# A nanobody against a Lon N-terminal domain-containing protein

The nanobody covered a surface of helices, loops and a short stretch of strand on a Lon N-terminal domain-containing protein from Colwelliaceae. Hydrophobic side chains lay there among charged residues and exposed backbone. All structures and binding effects described here came from computation rather than measurement.

Target sequence: MKNLNVTLPIFPLPVFLLPGGVTKLRIFEPRYLKMVSTASSGQGFVLWLQDKNIIANESSTSMPWGSWVDIINFDQGDDGILEIDVKCKSLVVIKSIAHDENNLHFGDVSCIAHWSEIHVDMAKGKLSTSLASVFAENERLDDLYPTKGLNDSHWVLARWLEILPIELNVKNAFVVSYSFKEAKAFVESVILE

Starting nanobody: QLQLVESGGGLVQAGGSMRLSCAASGTPLIFYMGWHRQAPGKQRELVARIRFGRTYYDDSVKGRFTISRDNTKNTVYLQMNSLKVEDTAVYYCAALPFSLFWDGKPEYYWGQGTQVTVSS

In silico complex, binder last:
Amino acid sequence: MKNLNVTLPIFPLPVFLLPGGVTKLRIFEPRYLKMVSTASSGQGFVLWLQDKNIIANESSTSMPWGSWVDIINFDQGDDGILEIDVKCKSLVVIKSIAHDENNLHFGDVSCIAHWSEIHVDMAKGKLSTSLASVFAENERLDDLYPTKGLNDSHWVLARWLEILPIELNVKNAFVVSYSFKEAKAFVESVILE
Amino acid sequence: QLQLVESGGGLVQAGGSMRLSCAASGTPLIFYMGWHRQAPGKQRELVARIRFGRTYYDDSVKGRFTISRDNTKNTVYLQMNSLKVEDTAVYYCAALPFSLFWDGKPEYYWGQGTQVTVSS
Repeated sequence: MKNLNVTLPIFPLPVFLLPGGVTKLRIFEPRYLKMVSTASSGQGFVLWLQDKNIIANESSTSMPWGSWVDIINFDQGDDGILEIDVKCKSLVVIKSIAHDENNLHFGDVSCIAHWSEIHVDMAKGKLSTSLASVFAENERLDDLYPTKGLNDSHWVLARWLEILPIELNVKNAFVVSYSFKEAKAFVESVILE
Repeated sequence: QLQLVESGGGLVQAGGSMRLSCAASGTPLIFYMGWHRQAPGKQRELVARIRFGRTYYDDSVKGRFTISRDNTKNTVYLQMNSLKVEDTAVYYCAALPFSLFWDGKPEYYWGQGTQVTVSS
């Protein structure tokens, strides 16, 4: 098995996104507009999870991981700002970071696995039915997922972790491959109790 | 941006009733709505909240206060019955939306507060 490093553009944002997750981004800075034009015909880019409070301290510990995303849709907001939909295809560890002349980050990344547990059928479970009701109440969110994995434990838990209004350092605990049971218990405690 | 507008406060005699309302504008999908209160010289404390139709009440108000939510208007109500002098406080509406679309940090939104005064 080859251990492949890929050099990708890196977009530091306070956005938590797990495999199969989709989100909308608004792109207005020239460096990121150029990144998007290049990434749409290439290998995508990395969302590097960052706390905006940490950006004020250049010596802050950046998270060693990010979400490798593909751009799956382009749109323009009413204000003329580019909107893109991005889908996470893998988690990555960020091995190195550099800047180009436009202060755009680039770096070497390697794919890492997410939850290793066997997928469990969650159809008709309270977590799945509650998540379905959240989609039904928000058309913009619902439209991001034309096909929904509401019968799949990993898909359901990942979507909950992404949308729950909890601090990023708490969500970050559920990135490691062995965190499935802890993630399930946590989401159940927030949603069902 | 999400804004909260409280109404319904005022002066009431002990044993009386009062209904507070909080309307949320800006219409994001809201995970949590609730009422907190702050009596003079004390810390703000949770009174009641509603999350997915599930309610919580502080022990000091259980059985006397009822929280309800009209999702079609994004409005939460607090019906306060059998009021006591110790219920005197500024009552604040709070809301916590889901973290959707590039929002990474959870952030509570607060109303300006409405005074409730219970006289003996």

Numbering is sequential along each chain and follows no antibody scheme. All mutations were in the nanobody, and each mutant was made from and compared with the best design so far, called the reference.

## 1. Trp102Gly

Trp102, in CDR3, only grazed the target's Pro14, Val15, Thr23 and Lys24. Per the model, Trp102Gly probably enhanced recognition, and the mutant became the reference. Glycine made no lasting contact, so the gain may have come from shedding poorly accommodated bulk or freeing the backbone.

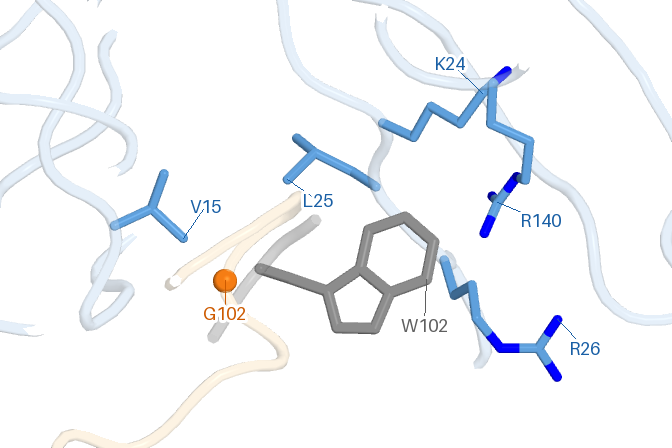
Trp102Gly near target Val15, Lys24 and Arg140, with the old side chain gray, the new residue orange and target residues blue. Only one of the repeated predictions is pictured each time, with dashes for its possible hydrogen bonds; some don't hold up in repeat predictions, and the text doesn't count them.

## 2. Pro97Val/Ser99Tyr

In CDR3, Pro97 brushed target Pro165, and Ser99 shared a backbone hydrogen bond with target Ile163. The pair was predicted to disfavor complex formation strongly and was dropped. Neither new residue kept a contact, the nanobody shifted, and its Leu29 left target Val134 and Glu137. Losing the backbone bond may have unseated the loop.

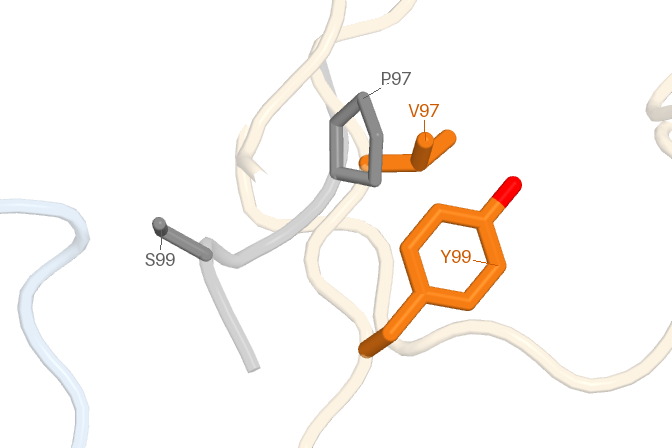
Pro97Val/Ser99Tyr, with the old binder laid onto the new pose.

## 3. Phe101Glu

Phe101, in CDR3, rested against target Lys24, Arg140, Leu141 and Leu144. Phe101Glu read as a loss for predicted binding and was discarded. Glutamate merely skimmed the surface, although nanobody Gly102 gained a backbone bond to target Phe16. Despite its basic residues, this site apparently rewarded nonpolar packing over a complementary charge.

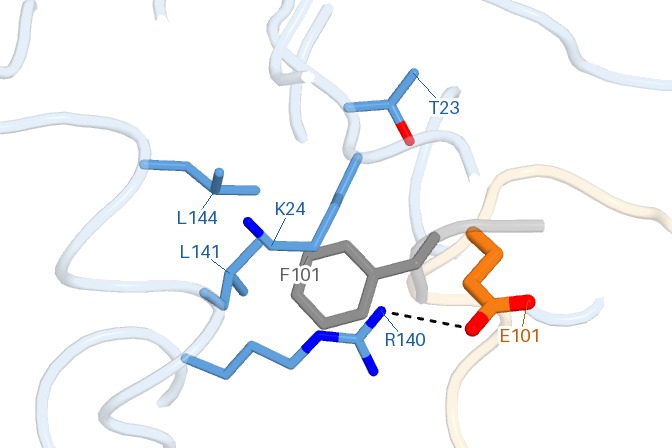
Phe101Glu beside target Lys24, Arg140, Leu141 and Leu144.

## 4. Phe52Met/Pro97Val

Phe52, in CDR2, lay against target Val134, Trp160 and Ile191, while Pro97 grazed target Pro165. Applied to the reference, the pair was about neutral for modelled binding and was not adopted. Methionine touched the same patch more lightly, perhaps offset by new CDR3 contacts with target Asn138 and Thr23. Valine kept proline's slight contact, and its tolerance here pointed to Ser99Tyr as the likelier liability in mutant 2.

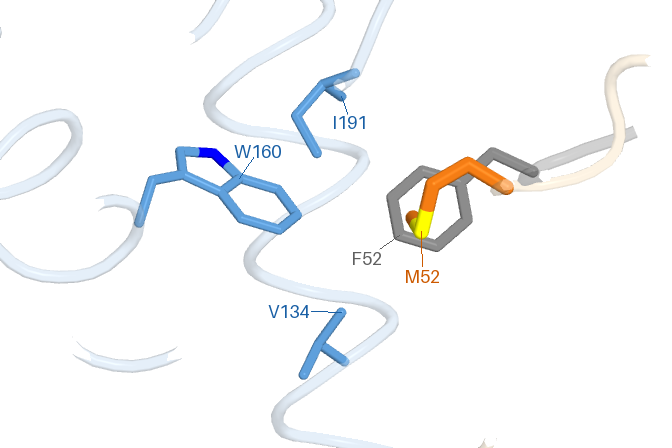
Phe52Met beside target Val134, Trp160 and Ile191.

## 5. Phe31Leu

Phe31, in CDR1, spanned target Leu164, Pro165 and Val190. Per the model, Phe31Leu probably impaired recognition, so the reference stood. Leucine reached only Pro165, although nanobody Phe98 picked up Leu164. The broader ring seemed necessary to bridge the target's loop and terminal helix.

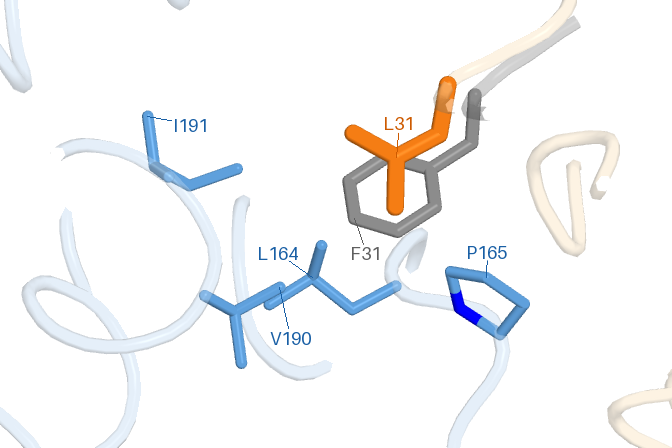
Phe31Leu beside target Leu164, Pro165 and Val190.

## 6. Phe31Tyr/Phe101Pro

Phe31 bridged target Leu164, Pro165 and Val190, and Phe101 filled the site around target Leu141. In the prediction, the pair strongly disfavored complex formation, and it was set aside. Tyrosine preserved its predecessor's contacts, but proline lost target Lys24 and Arg140, and nanobody Pro106 left target Ile166 and Glu167. A new salt bridge from nanobody Asp103 to Arg140 did not compensate. Proline may have distorted CDR3, though neither mutation was tested alone.

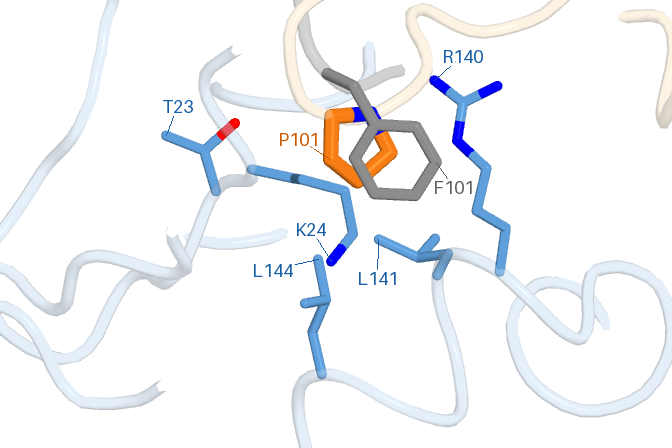
Phe101Pro beside target Thr23, Lys24, Arg140, Leu141 and Leu144.

## 7. Phe31Tyr/Phe52Tyr/Leu100Arg

Leu100, in CDR3, nestled against target Leu141 and Ile163, while the two phenylalanines covered patches extending to target Val190 and Ile191. The combination amounted to a large loss for computed binding and was rejected. Arginine formed a salt bridge with target Glu162 and bonded to the backbone of target Val22, but leucine's packing vanished, and the tyrosines lost target Trp160, Val190 and Ile191. Polar gains apparently could not repay the hydrophobic losses.

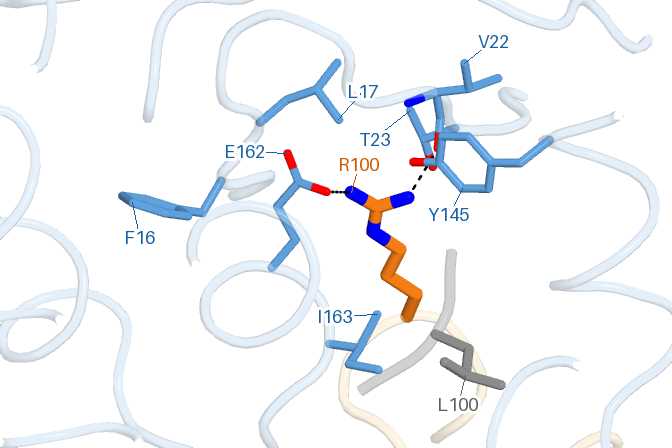
Leu100Arg among target Val22, Glu162 and Ile163.

## 8. Arg51Phe/Ser99Lys

Arg51, in CDR2, and Ser99 hydrogen-bonded to the target backbone at Val190 and Ile163, respectively. Applied to the reference, the pair sharply disfavored predicted binding and was dropped. The complex could not be modelled reliably, leaving no contacts to explain the result.

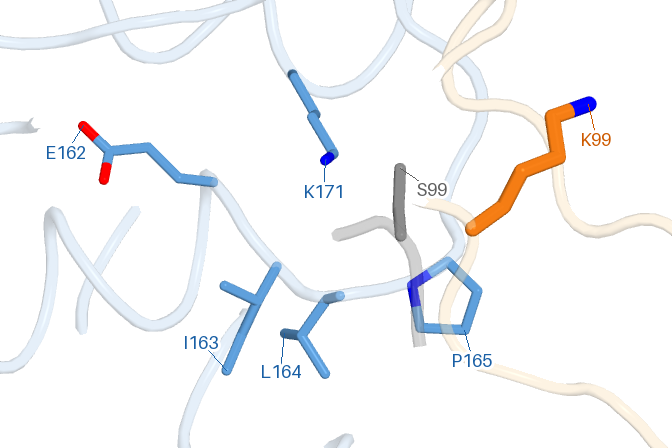
Ser99Lys laid onto the earlier design's pose, near target Glu162, Ile163 and Lys171.

## 9. Arg51His

Arg51, bonded to the backbone of target Val190, was next changed alone. Per the model, Arg51His probably impaired recognition, and arginine stayed. Histidine only brushed Val190, presumably being too short to make the bond.

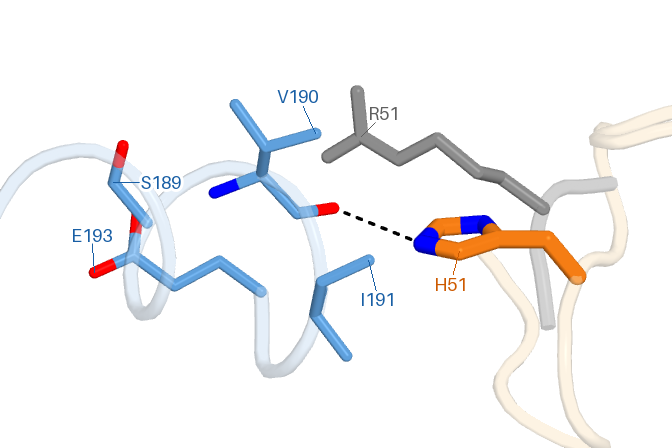
Arg51His near target Ser189, Val190 and Glu193.

## 10. Asp103Val/Lys105Glu

Neither Asp103 nor Lys105, both in CDR3, touched the target consistently. The pair likely favored complex formation in the model, and this mutant became the reference. Glu105 lay against target Leu168 and hydrogen-bonded to its backbone, despite the like charge of target Asp51 nearby. Val103 made no persistent contact, so glutamate was a plausible contributor, though the two effects were not separated.

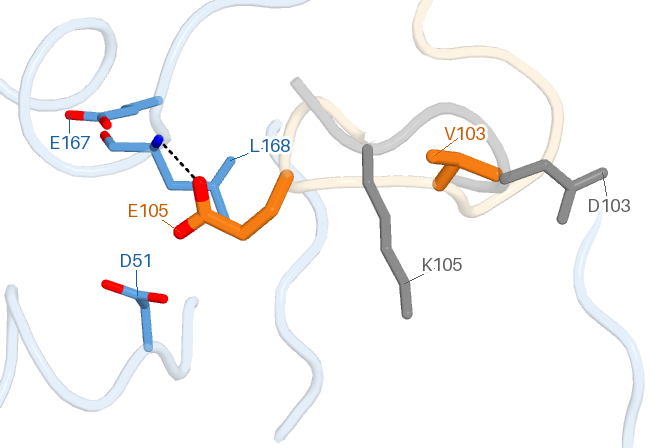
Asp103Val/Lys105Glu with target Asp51, Glu167 and Leu168.

## 11. Ser99Gln

Ser99 held target Ile163 backbone to backbone. Ser99Gln was essentially a non-event for predicted binding, and serine was retained. Glutamine kept the bond and added packing against target Pro165, while nanobody Val103 gained target Val15 and nanobody Phe101 lost target Leu141. The position seemed to tolerate a side chain that left the backbone pairing intact.

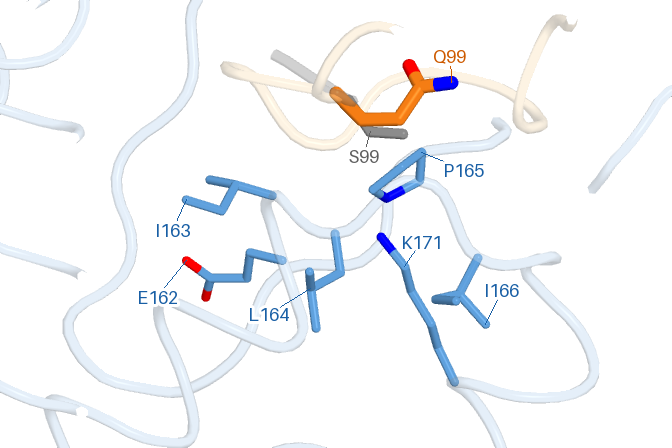
Ser99Gln beside target Ile163 and Pro165.

## 12. Arg54Thr/Phe98Gln

Arg54, in CDR2, bonded to the backbone of target Leu192 and lay along it and Glu193, near the like-charged target Lys126. Phe98, in CDR3, covered target Val134 and Ile163. Applied to the reference, the pair heavily disfavored computed binding and was discarded. No dependable arrangement emerged, perhaps because a polar and a hydrophobic anchor went together.

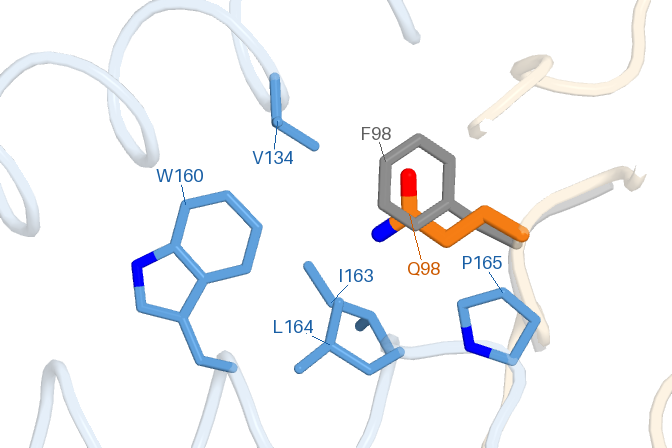
Phe98Gln near target Val134, Trp160 and Ile163.

## 13. Phe31Tyr/Arg51Tyr/Glu105Trp

Phe31 still spanned target Leu164, Pro165 and Val190, Arg51 now only grazed the target's C-terminal residues, and Glu105 held target Leu168. Per the model, the combination probably impaired recognition severely, and it was not kept. The nanobody's placement was too uncertain to single out a cause.

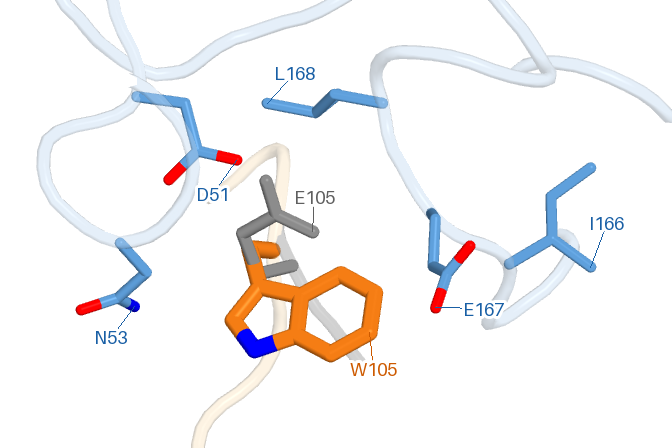
Glu105Trp near target Asp51, Glu167 and Leu168.

## 14. Phe101Trp

Phe101 sat among target Lys24, Arg140, Leu141 and Leu144. Phe101Trp was predicted to disfavor complex formation, and phenylalanine remained. Tryptophan kept those partners and added a hydrogen bond from its backbone to target Thr23, so the contacts did not explain the loss. The larger ring may have fitted less comfortably.

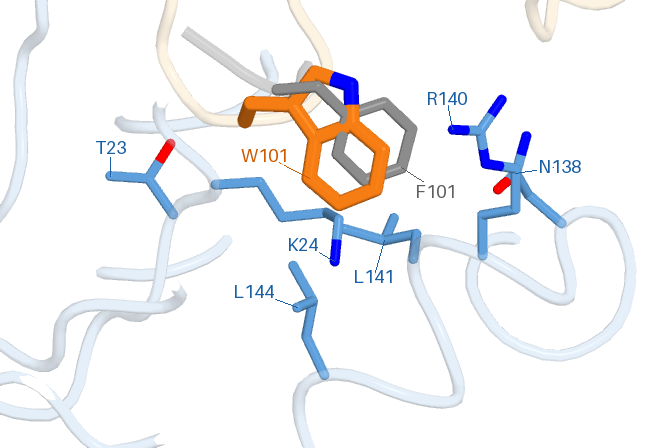
Phe101Trp among target Thr23, Lys24, Arg140, Leu141 and Leu144.

## 15. Glu105Leu

Glu105 engaged target Leu168 while lying close to target Asp51. Glu105Leu registered as a loss for modelled binding and was rejected. Leucine left Leu168 and only skimmed target Asp51, Asn53 and Glu167. Glutamate's bond and packing apparently outweighed any charge repulsion.

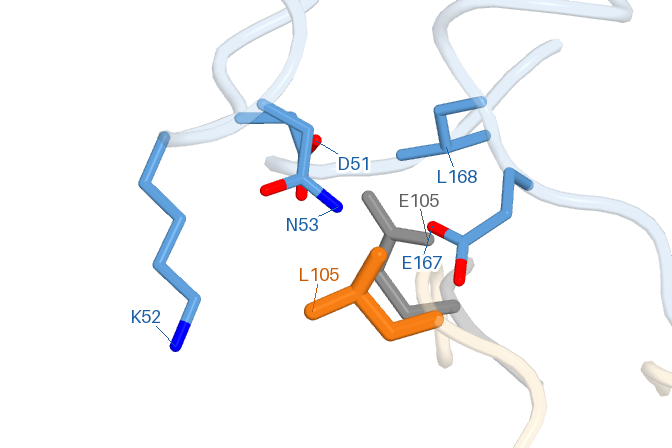
Glu105Leu near target Asp51, Asn53, Glu167 and Leu168.

## 16. Pro97Arg/Phe101Ile/Pro106Gly

In CDR3, Pro97 brushed target Pro165, Phe101 occupied the site around target Leu141, and Pro106 lay along target Pro165, Ile166 and Glu167. Applied to the reference, the mutations greatly disfavored predicted binding and were dropped. No trustworthy complex resulted; replacing both prolines and the aromatic ring may have loosened the loop.

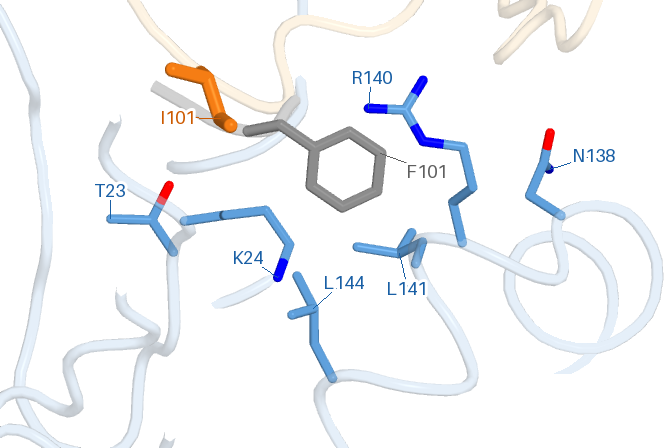
Phe101Ile near target Lys24, Arg140, Leu141 and Leu144.

## 17. Pro28Asp/Arg51Lys/Phe52Leu

Pro28, in CDR1, had no stable contact, Arg51 grazed target Ser189, Val190 and Glu193, and Phe52 covered target Ser130, Val134, Trp160 and Ile191. Per the model, the combination probably enhanced recognition, and it became the reference. Lysine bonded to the backbone of Val190 and Glu193, leucine retained Trp160 and Ile191, and aspartate made no lasting contact. The new bonds offered a plausible reason, but no mutation was isolated.

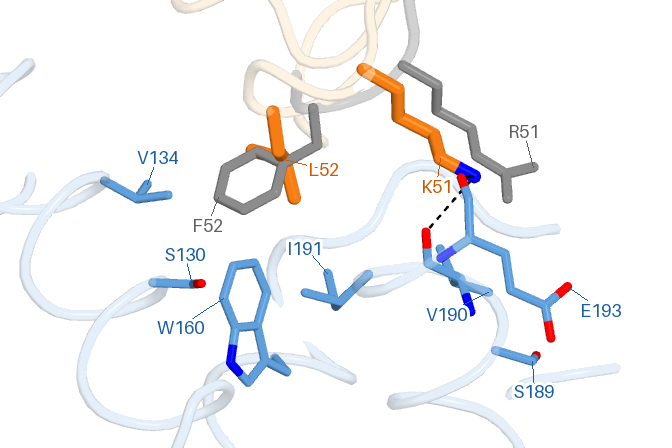
Arg51Lys/Phe52Leu with target Trp160, Val190, Ile191 and Glu193.

## The resulting design

Mutant 17 was the best overall, carrying Pro28Asp/Arg51Lys/Phe52Leu/Trp102Gly/Asp103Val/Lys105Glu. Its predicted binding was far better than that of the starting nanobody, and its interface was modelled with confidence.

Final nanobody: QLQLVESGGGLVQAGGSMRLSCAASGTDLIFYMGWHRQAPGKQRELVARIKLGRTYYDDSVKGRFTISRDNTKNTVYLQMNSLKVEDTAVYYCAALPFSLFGVGEPEYYWGQGTQVTVSS

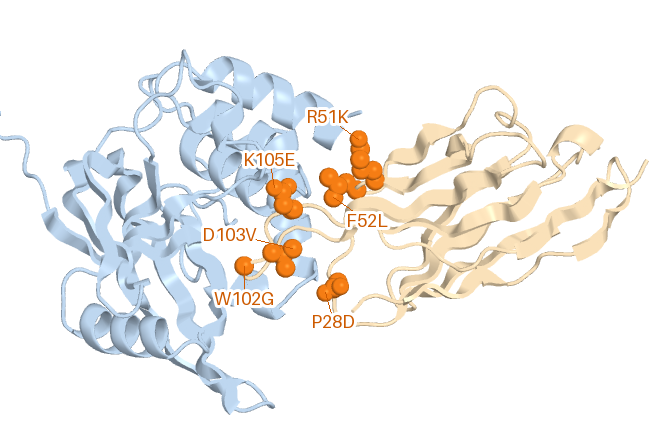
The whole final complex, with the target pale blue, the binder pale orange and side chains that differ from the start as orange spheres.

## What this target wants from a binder

The predictions favored a hydrophobic center: nanobody Phe31 across target Leu164, Pro165 and Val190, nanobody Phe98 and Leu100 around target Ile163, and nanobody Phe101 against target Lys24, Arg140, Leu141 and Leu144. Phenylalanine outperformed leucine at 31, and both glutamate and tryptophan at 101. Position 52 was more permissive, accepting methionine or leucine alongside other mutations.

Around that center, they favored hydrogen bonds to the target's backbone. The nanobody's main chain at Ser99 and the small, flexible Gly102 paired with target Ile163 and Lys24. Its long basic residues Arg49, Lys51 and Arg54 reached the target's C-terminal stretch, and its Glu105 held target Leu168, with Pro106 packing alongside.

The predictions argued against tryptophan at nanobody position 102, histidine at 51 and leucine at 105. On the weaker evidence of combined mutations, they also disfavored tyrosine or lysine at 99, phenylalanine or tyrosine at 51, and polar replacements at 98 or 100, even where a salt bridge formed.